Mutating a minibinder against 3-hydroxyacyl-ACP dehydratase

The target is 3-hydroxyacyl-ACP dehydratase from Bacteroidota.

Target sequence: MKKLFTIESVTATEPGNFRATARLNTTHEVFQGHFPEVPILPGVCSLYLIRICTETILGKKLQYVAVGTCKFSSVVEPLREETLLMNAKTEVQEETNEIKVSAELQYGTHPVLKMQALMKEVGI

Starting sequence of the 68-residue minibinder: MEFEVREPDGYLKIKFDDDGSIEIKIRFKSKEQARRLIDRLAEELRRNGVSERQIYKVLKILQALLEQ

Modelled complex:
């Protein structure tokens, strides 16, 4: 099965914080659903990309346990834009050992999403 | 228009804004709980006349949370 995107770089900016770039695989089967003309691309890519990049920076396997309010626009760029840019901050929550991630994403030159989420290590 | 489904240690809230945007907030302790919350939300959306197109958009976004 083809990957949804190819991560081009994940670069630490400070301990736990990072900048990432990825190229979208526009032929991925996720775009072949019941409503293939519906461009939900930034939301789907954002959630997966944020987790994978956070795993890379922290050296852990993670899963989501919460997403704060996250807005997915009905106005979406054409699928010909291939580059996603991310800046993220991570912070371990002392009381729960969950990882709080705050991320900002751009698709091409367009801001796509700002969100906060909580993740935990798989198996804990 | 807002919708919410709840369990003791989990919830799923969704808001359809006037501009067609979809806002989502979710917390869950397991993939199994998340799946239940999503199924209940889909039923609630259908019961309230939300289009299958909008329901599909919501489901695709929420499935991304469960991808490994």

All structures and binding effects described here are predicted by computation, not measured in experiments.

1. The first mutant changes arginine 27 to methionine in the binder's third strand, where the arginine rests against target Ala66. It is predicted to bind more weakly than the starting design, which is retained. Methionine still meets Ala66, so the contacts do not explain the decline, although the lost positive charge may matter.

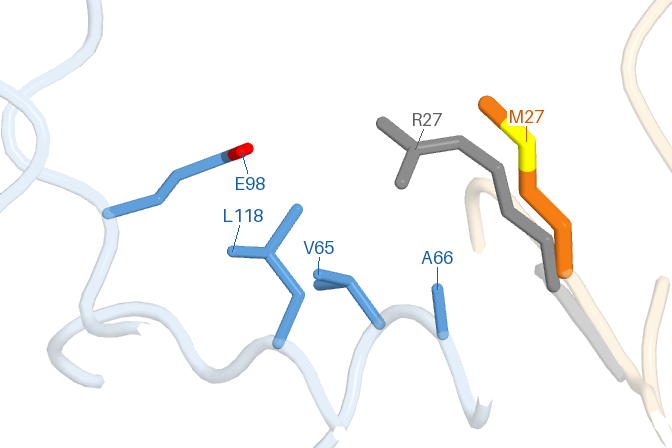
Arginine 27 to methionine near target Val65, Ala66, Glu98 and Leu118, with the old side chain gray, the new one orange and target residues blue. Throughout, dashed lines are the polar contacts of just the one model drawn; the text follows the consensus of the predictions, so the two can differ.

2. Isoleucine 24 to tyrosine alters a third-strand residue that shares a backbone hydrogen bond with target Cys70 and leans on target Phe72. Predicted binding is about the same, and the starting design stays. Tyrosine keeps both interactions. Elsewhere, the binder gains contacts with target Val44 and Val67 but loses others with Gly68, Leu47 and Arg51, changes that may cancel out.

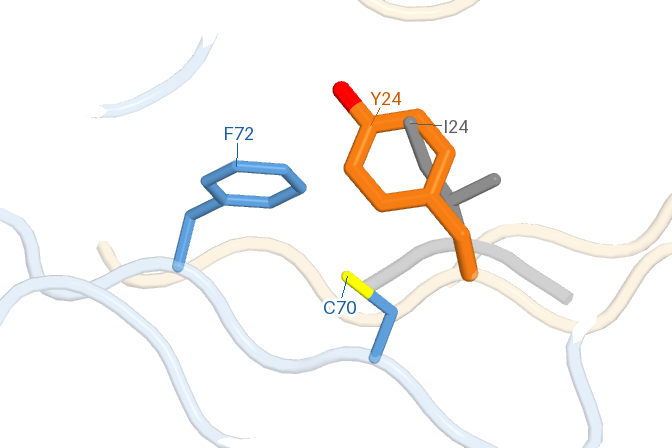
Isoleucine 24 to tyrosine, beside target Cys70 and Phe72.

3. Along the same strand, isoleucine 26 to lysine replaces a residue that both lies against target Val67 and pairs with its backbone. The predicted effect is strongly negative, and the mutation is dropped. No reliable binding arrangement emerges, plausibly because a charged side chain is costly to bury against valine.

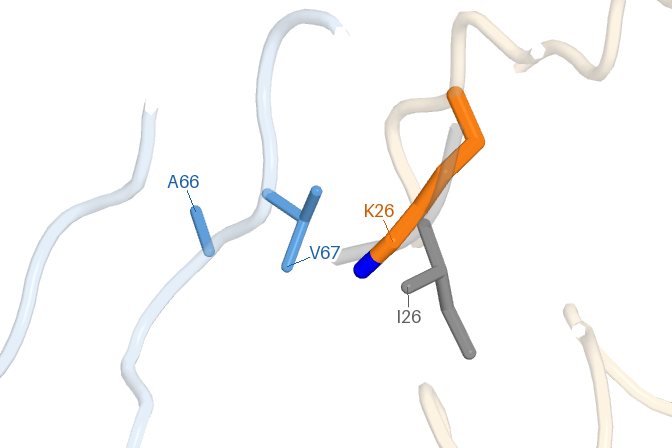
Isoleucine 26 to lysine, with target Ala66 and Val67.

4. In the binder's second helix, alanine 64 to glycine removes a methyl group that touches target Leu47. This mutant outperforms the starting design in silico and becomes the best design so far. Glycine only grazes target Val44, Leu47, Tyr48 and Tyr64, while binder Lys60 gains contact with Val44. Glycine usually destabilizes a helix, but here its small size may let the helix settle better against the target.

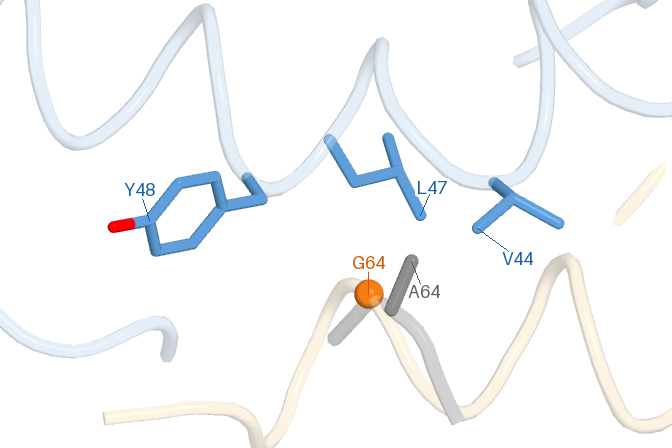
Alanine 64 to glycine, opposite target Val44, Leu47 and Tyr48.

5. Arginine 53 to glutamate and tyrosine 56 to phenylalanine come together in the second helix. The arginine touches target Phe35 and Val38 and forms a salt bridge with Glu37; the tyrosine touches target Phe35 and Ile40. The predicted effect is neutral, and neither mutation is kept. Both new residues still meet Phe35, and the glutamate also meets Val38. The lost salt bridge and Ile40 contact may therefore matter little, unless the mutations offset each other.

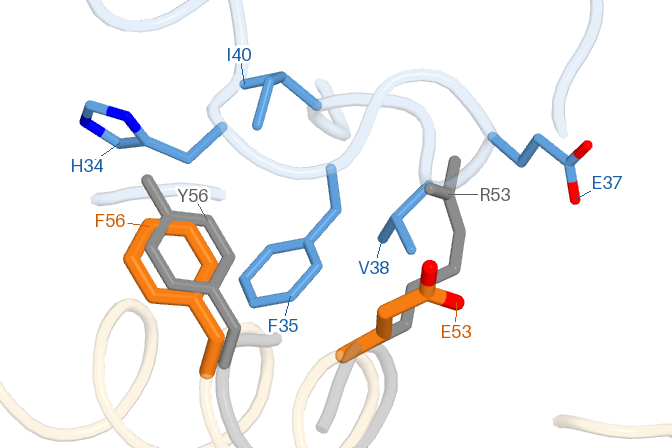
Arginine 53 to glutamate and tyrosine 56 to phenylalanine, with target His34, Phe35, Glu37, Val38 and Ile40.

6. Serine 21 to aspartate changes a third-strand residue lying against target Lys71. In silico, the mutant roughly matches the best design so far and is not adopted. Aspartate adds a salt bridge with Lys71, contact with target Ser73 and hydrogen bonds to target Ser74. These interactions may only repay the cost of stripping water from the charged group.

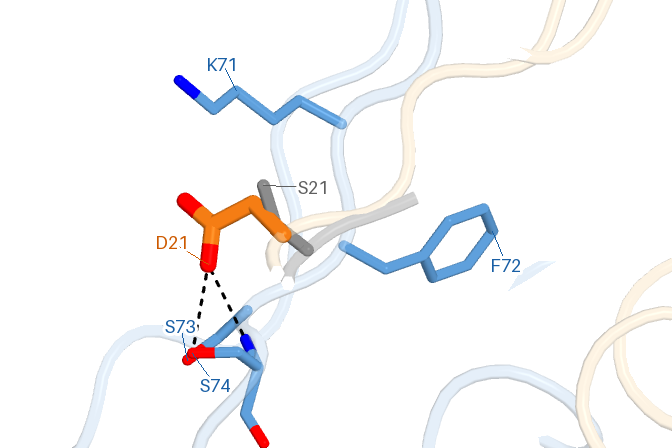
Serine 21 to aspartate, alongside target Lys71, Phe72, Ser73 and Ser74.

7. Glycine 20 to tyrosine and phenylalanine 28 to valine alter opposite ends of the third strand. The glycine just brushes target Ser74, while the phenylalanine sits against target Tyr64 and Val65 and pairs with the latter's backbone. The mutant is predicted to bind far more weakly and is discarded. It cannot be placed on the target with confidence. Crowding at position 20 or lost aromatic packing at 28 could be responsible, but their effects cannot be separated.

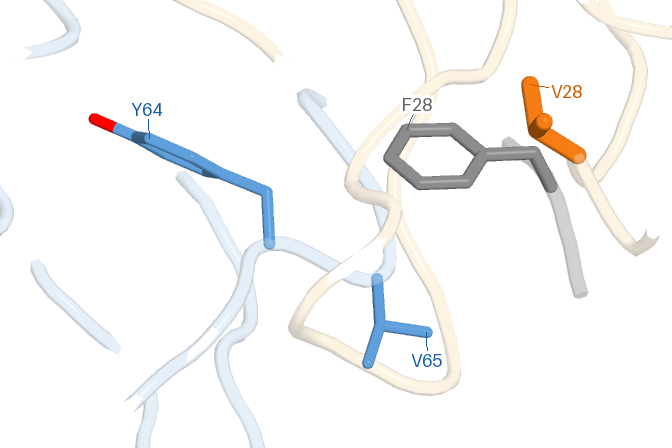
Phenylalanine 28 to valine, overlaid on the earlier design's pose, near target Tyr64 and Val65.

8. The next mutant combines glycine 64 to alanine with leucine 65 to tyrosine in the second helix. The glycine skims target Val44, Leu47, Tyr48 and Tyr64, and the leucine presses against Leu47 and Tyr64. The pair underperforms by a wide margin in silico and is set aside. Alanine only brushes Val44, while tyrosine keeps leucine's partners and adds target Val67. Binder Gln68 gains contacts with target Tyr64, but binder Phe28 loses its packing there and its backbone bond to target Val65, and binder Glu67 releases target Arg51. The added bulk may displace the helix and disturb the neighboring strand.

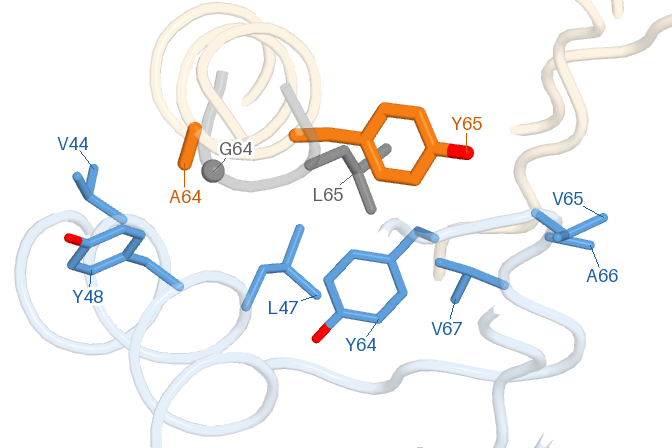
Glycine 64 to alanine and leucine 65 to tyrosine, among target residues including Val44, Leu47, Tyr64 and Val67.

9. Isoleucine 22 to histidine affects a third-strand position whose backbone hydrogen-bonds to that of target Phe72. Much weaker binding is predicted, so isoleucine stays. The backbone bond survives, and binder Ser21 loses contact with target Lys71, which seems too little to explain the result. A polar ring may fit poorly where a branched, nonpolar side chain supports the strand.

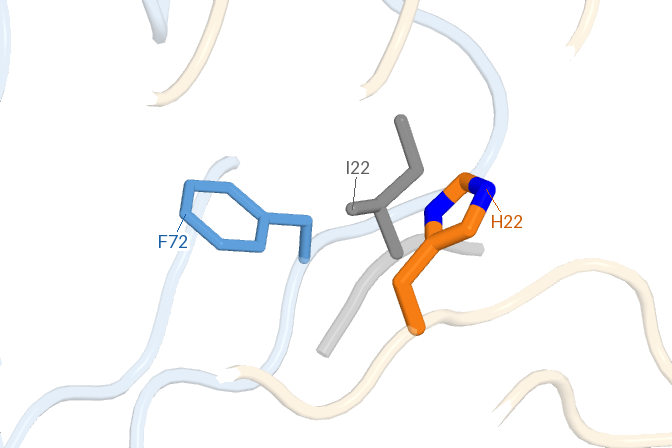
Isoleucine 22 to histidine, next to target Phe72.

10. Phenylalanine 28 to tyrosine adds a hydroxyl to the binder ring that lies against target Tyr64 and Val65. The predicted effect is sharply negative, and phenylalanine is retained. The bound arrangement becomes uncertain. Such sensitivity suggests a snug, nonpolar site with no room or hydrogen-bond partner for the hydroxyl.

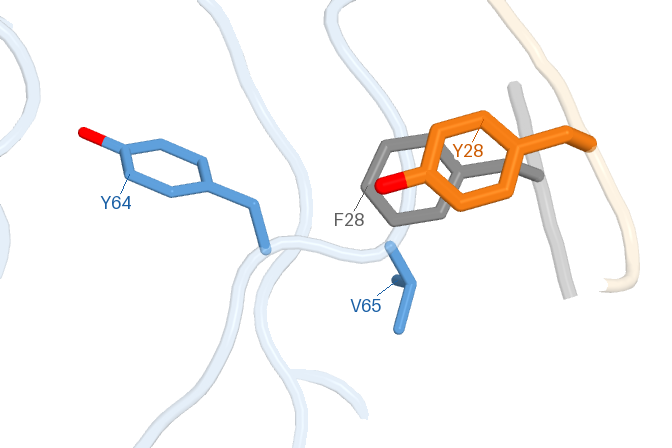
Phenylalanine 28 to tyrosine, with target Tyr64 and Val65.

11. Isoleucine 24 to phenylalanine revisits the strand residue that pairs with target Cys70 and touches target Phe72. The mutant is predicted to bind more tightly and becomes the best design so far. The backbone bond persists, the ring lies against target Val67, Cys70 and Phe72, and binder Ser21 reaches target Ser73. Phenylalanine probably fills this hydrophobic patch more completely. Tyrosine's hydroxyl may have cancelled that benefit in mutant 2, although that binder also still had Ala64.

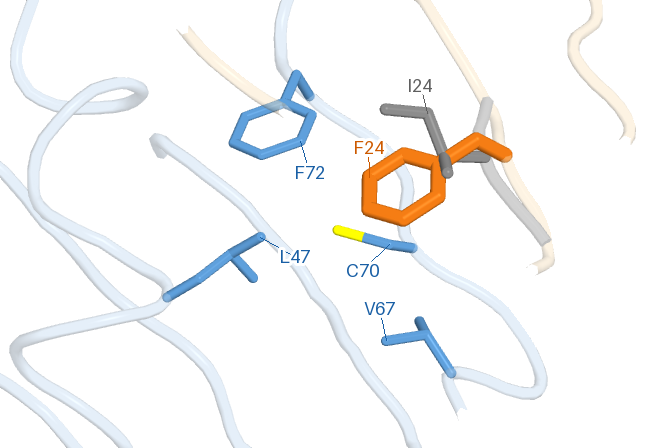
Isoleucine 24 to phenylalanine, among target Leu47, Val67, Cys70 and Phe72.

12. At the binder's C terminus, glutamine 68 to asparagine shortens a residue whose backbone hydrogen-bonds to target Arg51. Predicted binding is essentially unchanged, and glutamine remains. Asparagine makes only a glancing contact with Arg51, suggesting that this terminal bond contributes little.

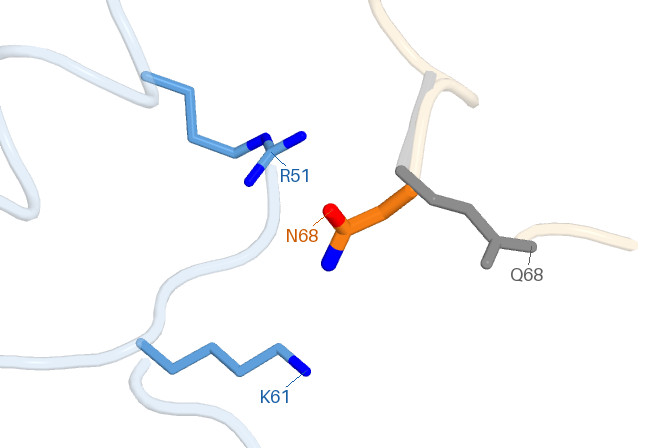
Glutamine 68 to asparagine, near target Arg51 and Lys61.

13. Leucine 65 to phenylalanine enlarges the second-helix side chain that meets target Leu47 and Tyr64. The mutant underperforms the best design so far in silico and is not kept. The ring holds both contacts and adds target Val67, but the binder's tail trades its interactions with target Tyr48 and Arg51 for others with Gln63 and Tyr64. As in mutant 8, an aromatic ring here appears to push the end of the helix out of place.

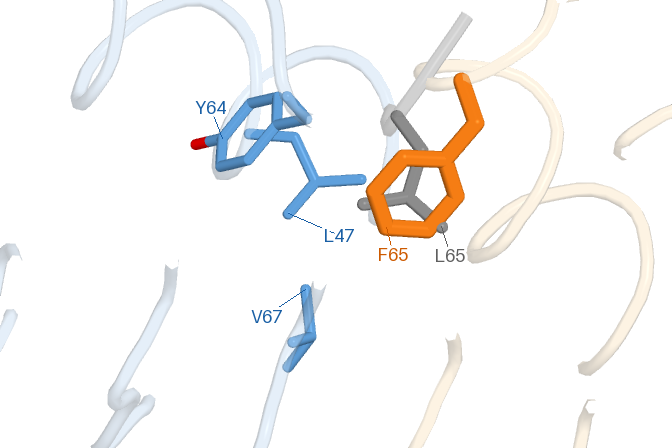
Leucine 65 to phenylalanine, facing target Leu47, Tyr64 and Val67.

14. Phenylalanine 28 to tryptophan is now paired with leucine 65 to phenylalanine. Binder Phe28 contacts target Tyr64 and Val65, and binder Leu65 contacts target Leu47 and Tyr64. The combination is predicted to bind much more weakly and is dropped. Tryptophan finds no lasting contact, the new phenylalanine meets target Leu47 and Val67, and binder Glu67 again loses target Tyr48 and Arg51. Because the decline exceeds that of mutant 13, tryptophan probably adds a penalty of its own, perhaps through its size.

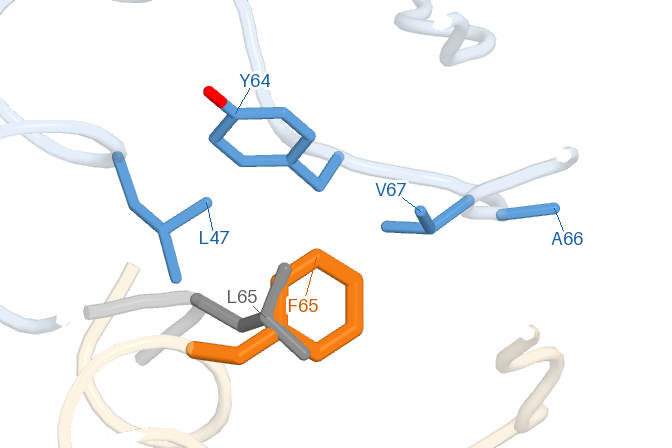
Leucine 65 to phenylalanine in the double mutant, with target Leu47, Tyr64, Ala66 and Val67.

15. Isoleucine 22 to valine accompanies lysine 57 to leucine. The isoleucine pairs with the backbone of target Phe72, while the lysine, in the second helix, has no persistent target contact at this stage. The predicted effect is positive, and both mutations enter the best design so far. Valine keeps the backbone bond and now also nestles against Phe72, while leucine reaches target Phe72 and Ser74. Binder Gly20 gains backbone pairing with Ser74, and binder Tyr56 meets target His34. Losses include binder Asp17's salt bridge to target Lys71 and binder Asp19's hydrogen bond to Ser74. Closer nonpolar packing around Phe72 may outweigh these, though neither mutation can be credited alone.

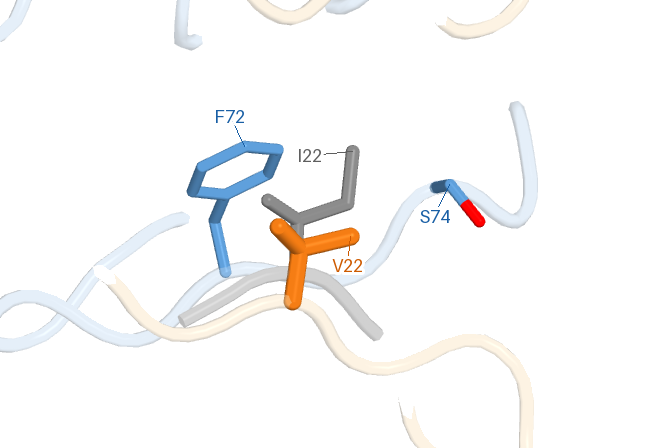
Isoleucine 22 to valine, beside target Phe72 and Ser74.

16. Arginine 53 to lysine and lysine 60 to arginine exchange positively charged residues in the second helix. Arg53 touches target Phe35 and Val38 and hydrogen-bonds to the backbone of target Ser74; Lys60 touches target Val44. The mutant performs about equally in silico and is not carried forward. Lys53 keeps the packing without the hydrogen bond, and Arg60 adds target Val30. Either long side chain seems able to supply the nonpolar contact at these positions.

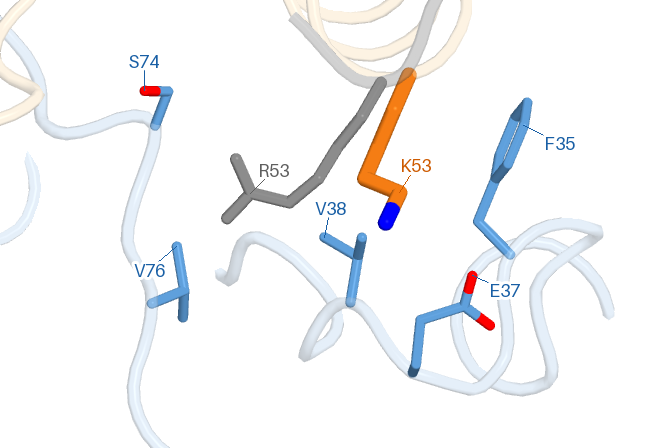
Arginine 53 to lysine, with target Phe35, Glu37, Val38, Ser74 and Val76.

17. Leucine 41 to methionine changes a residue in the binder's first helix that has no regular contact with the target. The predicted effect is neutral, and leucine stays. Methionine likewise does not engage the target. Binder Glu23 and Tyr56 lose touch with target Lys71 and His34, respectively, apparently at little cost.

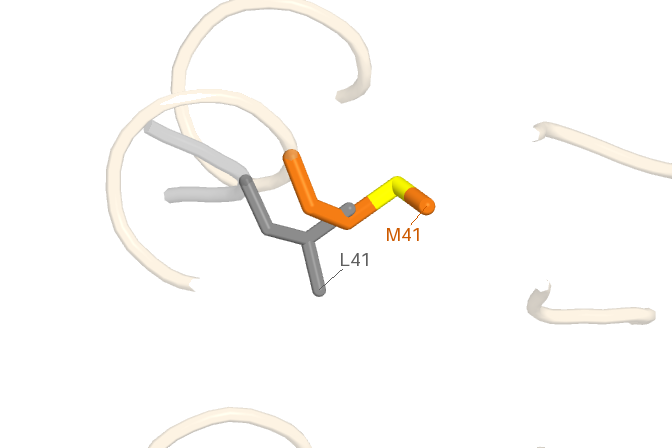
Leucine 41 to methionine, with no target residue close enough to be drawn.

The best design overall is mutant 15, which carries isoleucine 22 to valine, isoleucine 24 to phenylalanine, lysine 57 to leucine and alanine 64 to glycine. It is predicted to bind far more tightly than the starting design, and its interface is modelled with confidence.

Final sequence: MEFEVREPDGYLKIKFDDDGSVEFKIRFKSKEQARRLIDRLAEELRRNGVSERQIYLVLKILQGLLEQ

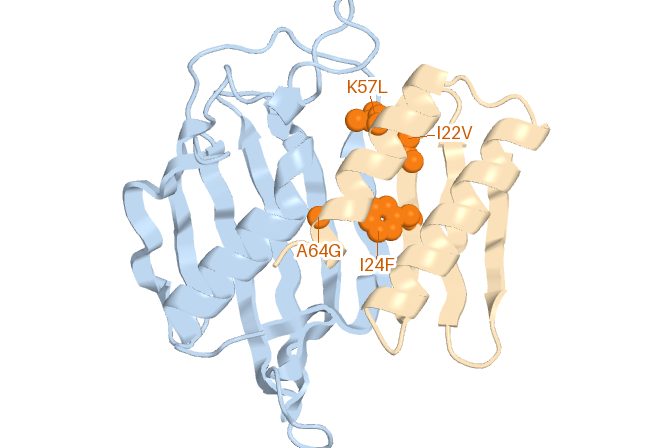
The final complex, with the target pale blue, the binder pale orange and side chains that differ from the start as orange spheres.

Against this target, the predictions favor a binder strand that pairs with the target's backbone and covers the adjacent hydrophobic surface. Binder positions 20, 22, 24, 26 and 28 hydrogen-bond to target Ser74, Phe72, Cys70, Val67 and Val65, respectively. The favored residues are a branched nonpolar one at 22, phenylalanine at 24 and 28, and isoleucine at 26, with arginine preferred to methionine at 27. Glycine remains at 20, though it is never varied alone.

In the binder's second helix, the predictions favor glycine at 64, leucine at 65 against target Leu47 and Tyr64, and leucine at 57 together with valine at 22, which join binder Phe24 and Ile61 around target Phe72. Binder positions 53, 56 and 60 tolerate the long or aromatic replacements tried.

The changes to avoid, by these predictions, are histidine at 22, lysine at 26, a ring larger than phenylalanine at 28, and aromatic bulk at 65. Extra polar bonds at position 21 bring no computed gain. The target appears to reward closely fitted nonpolar side chains around well-paired strands.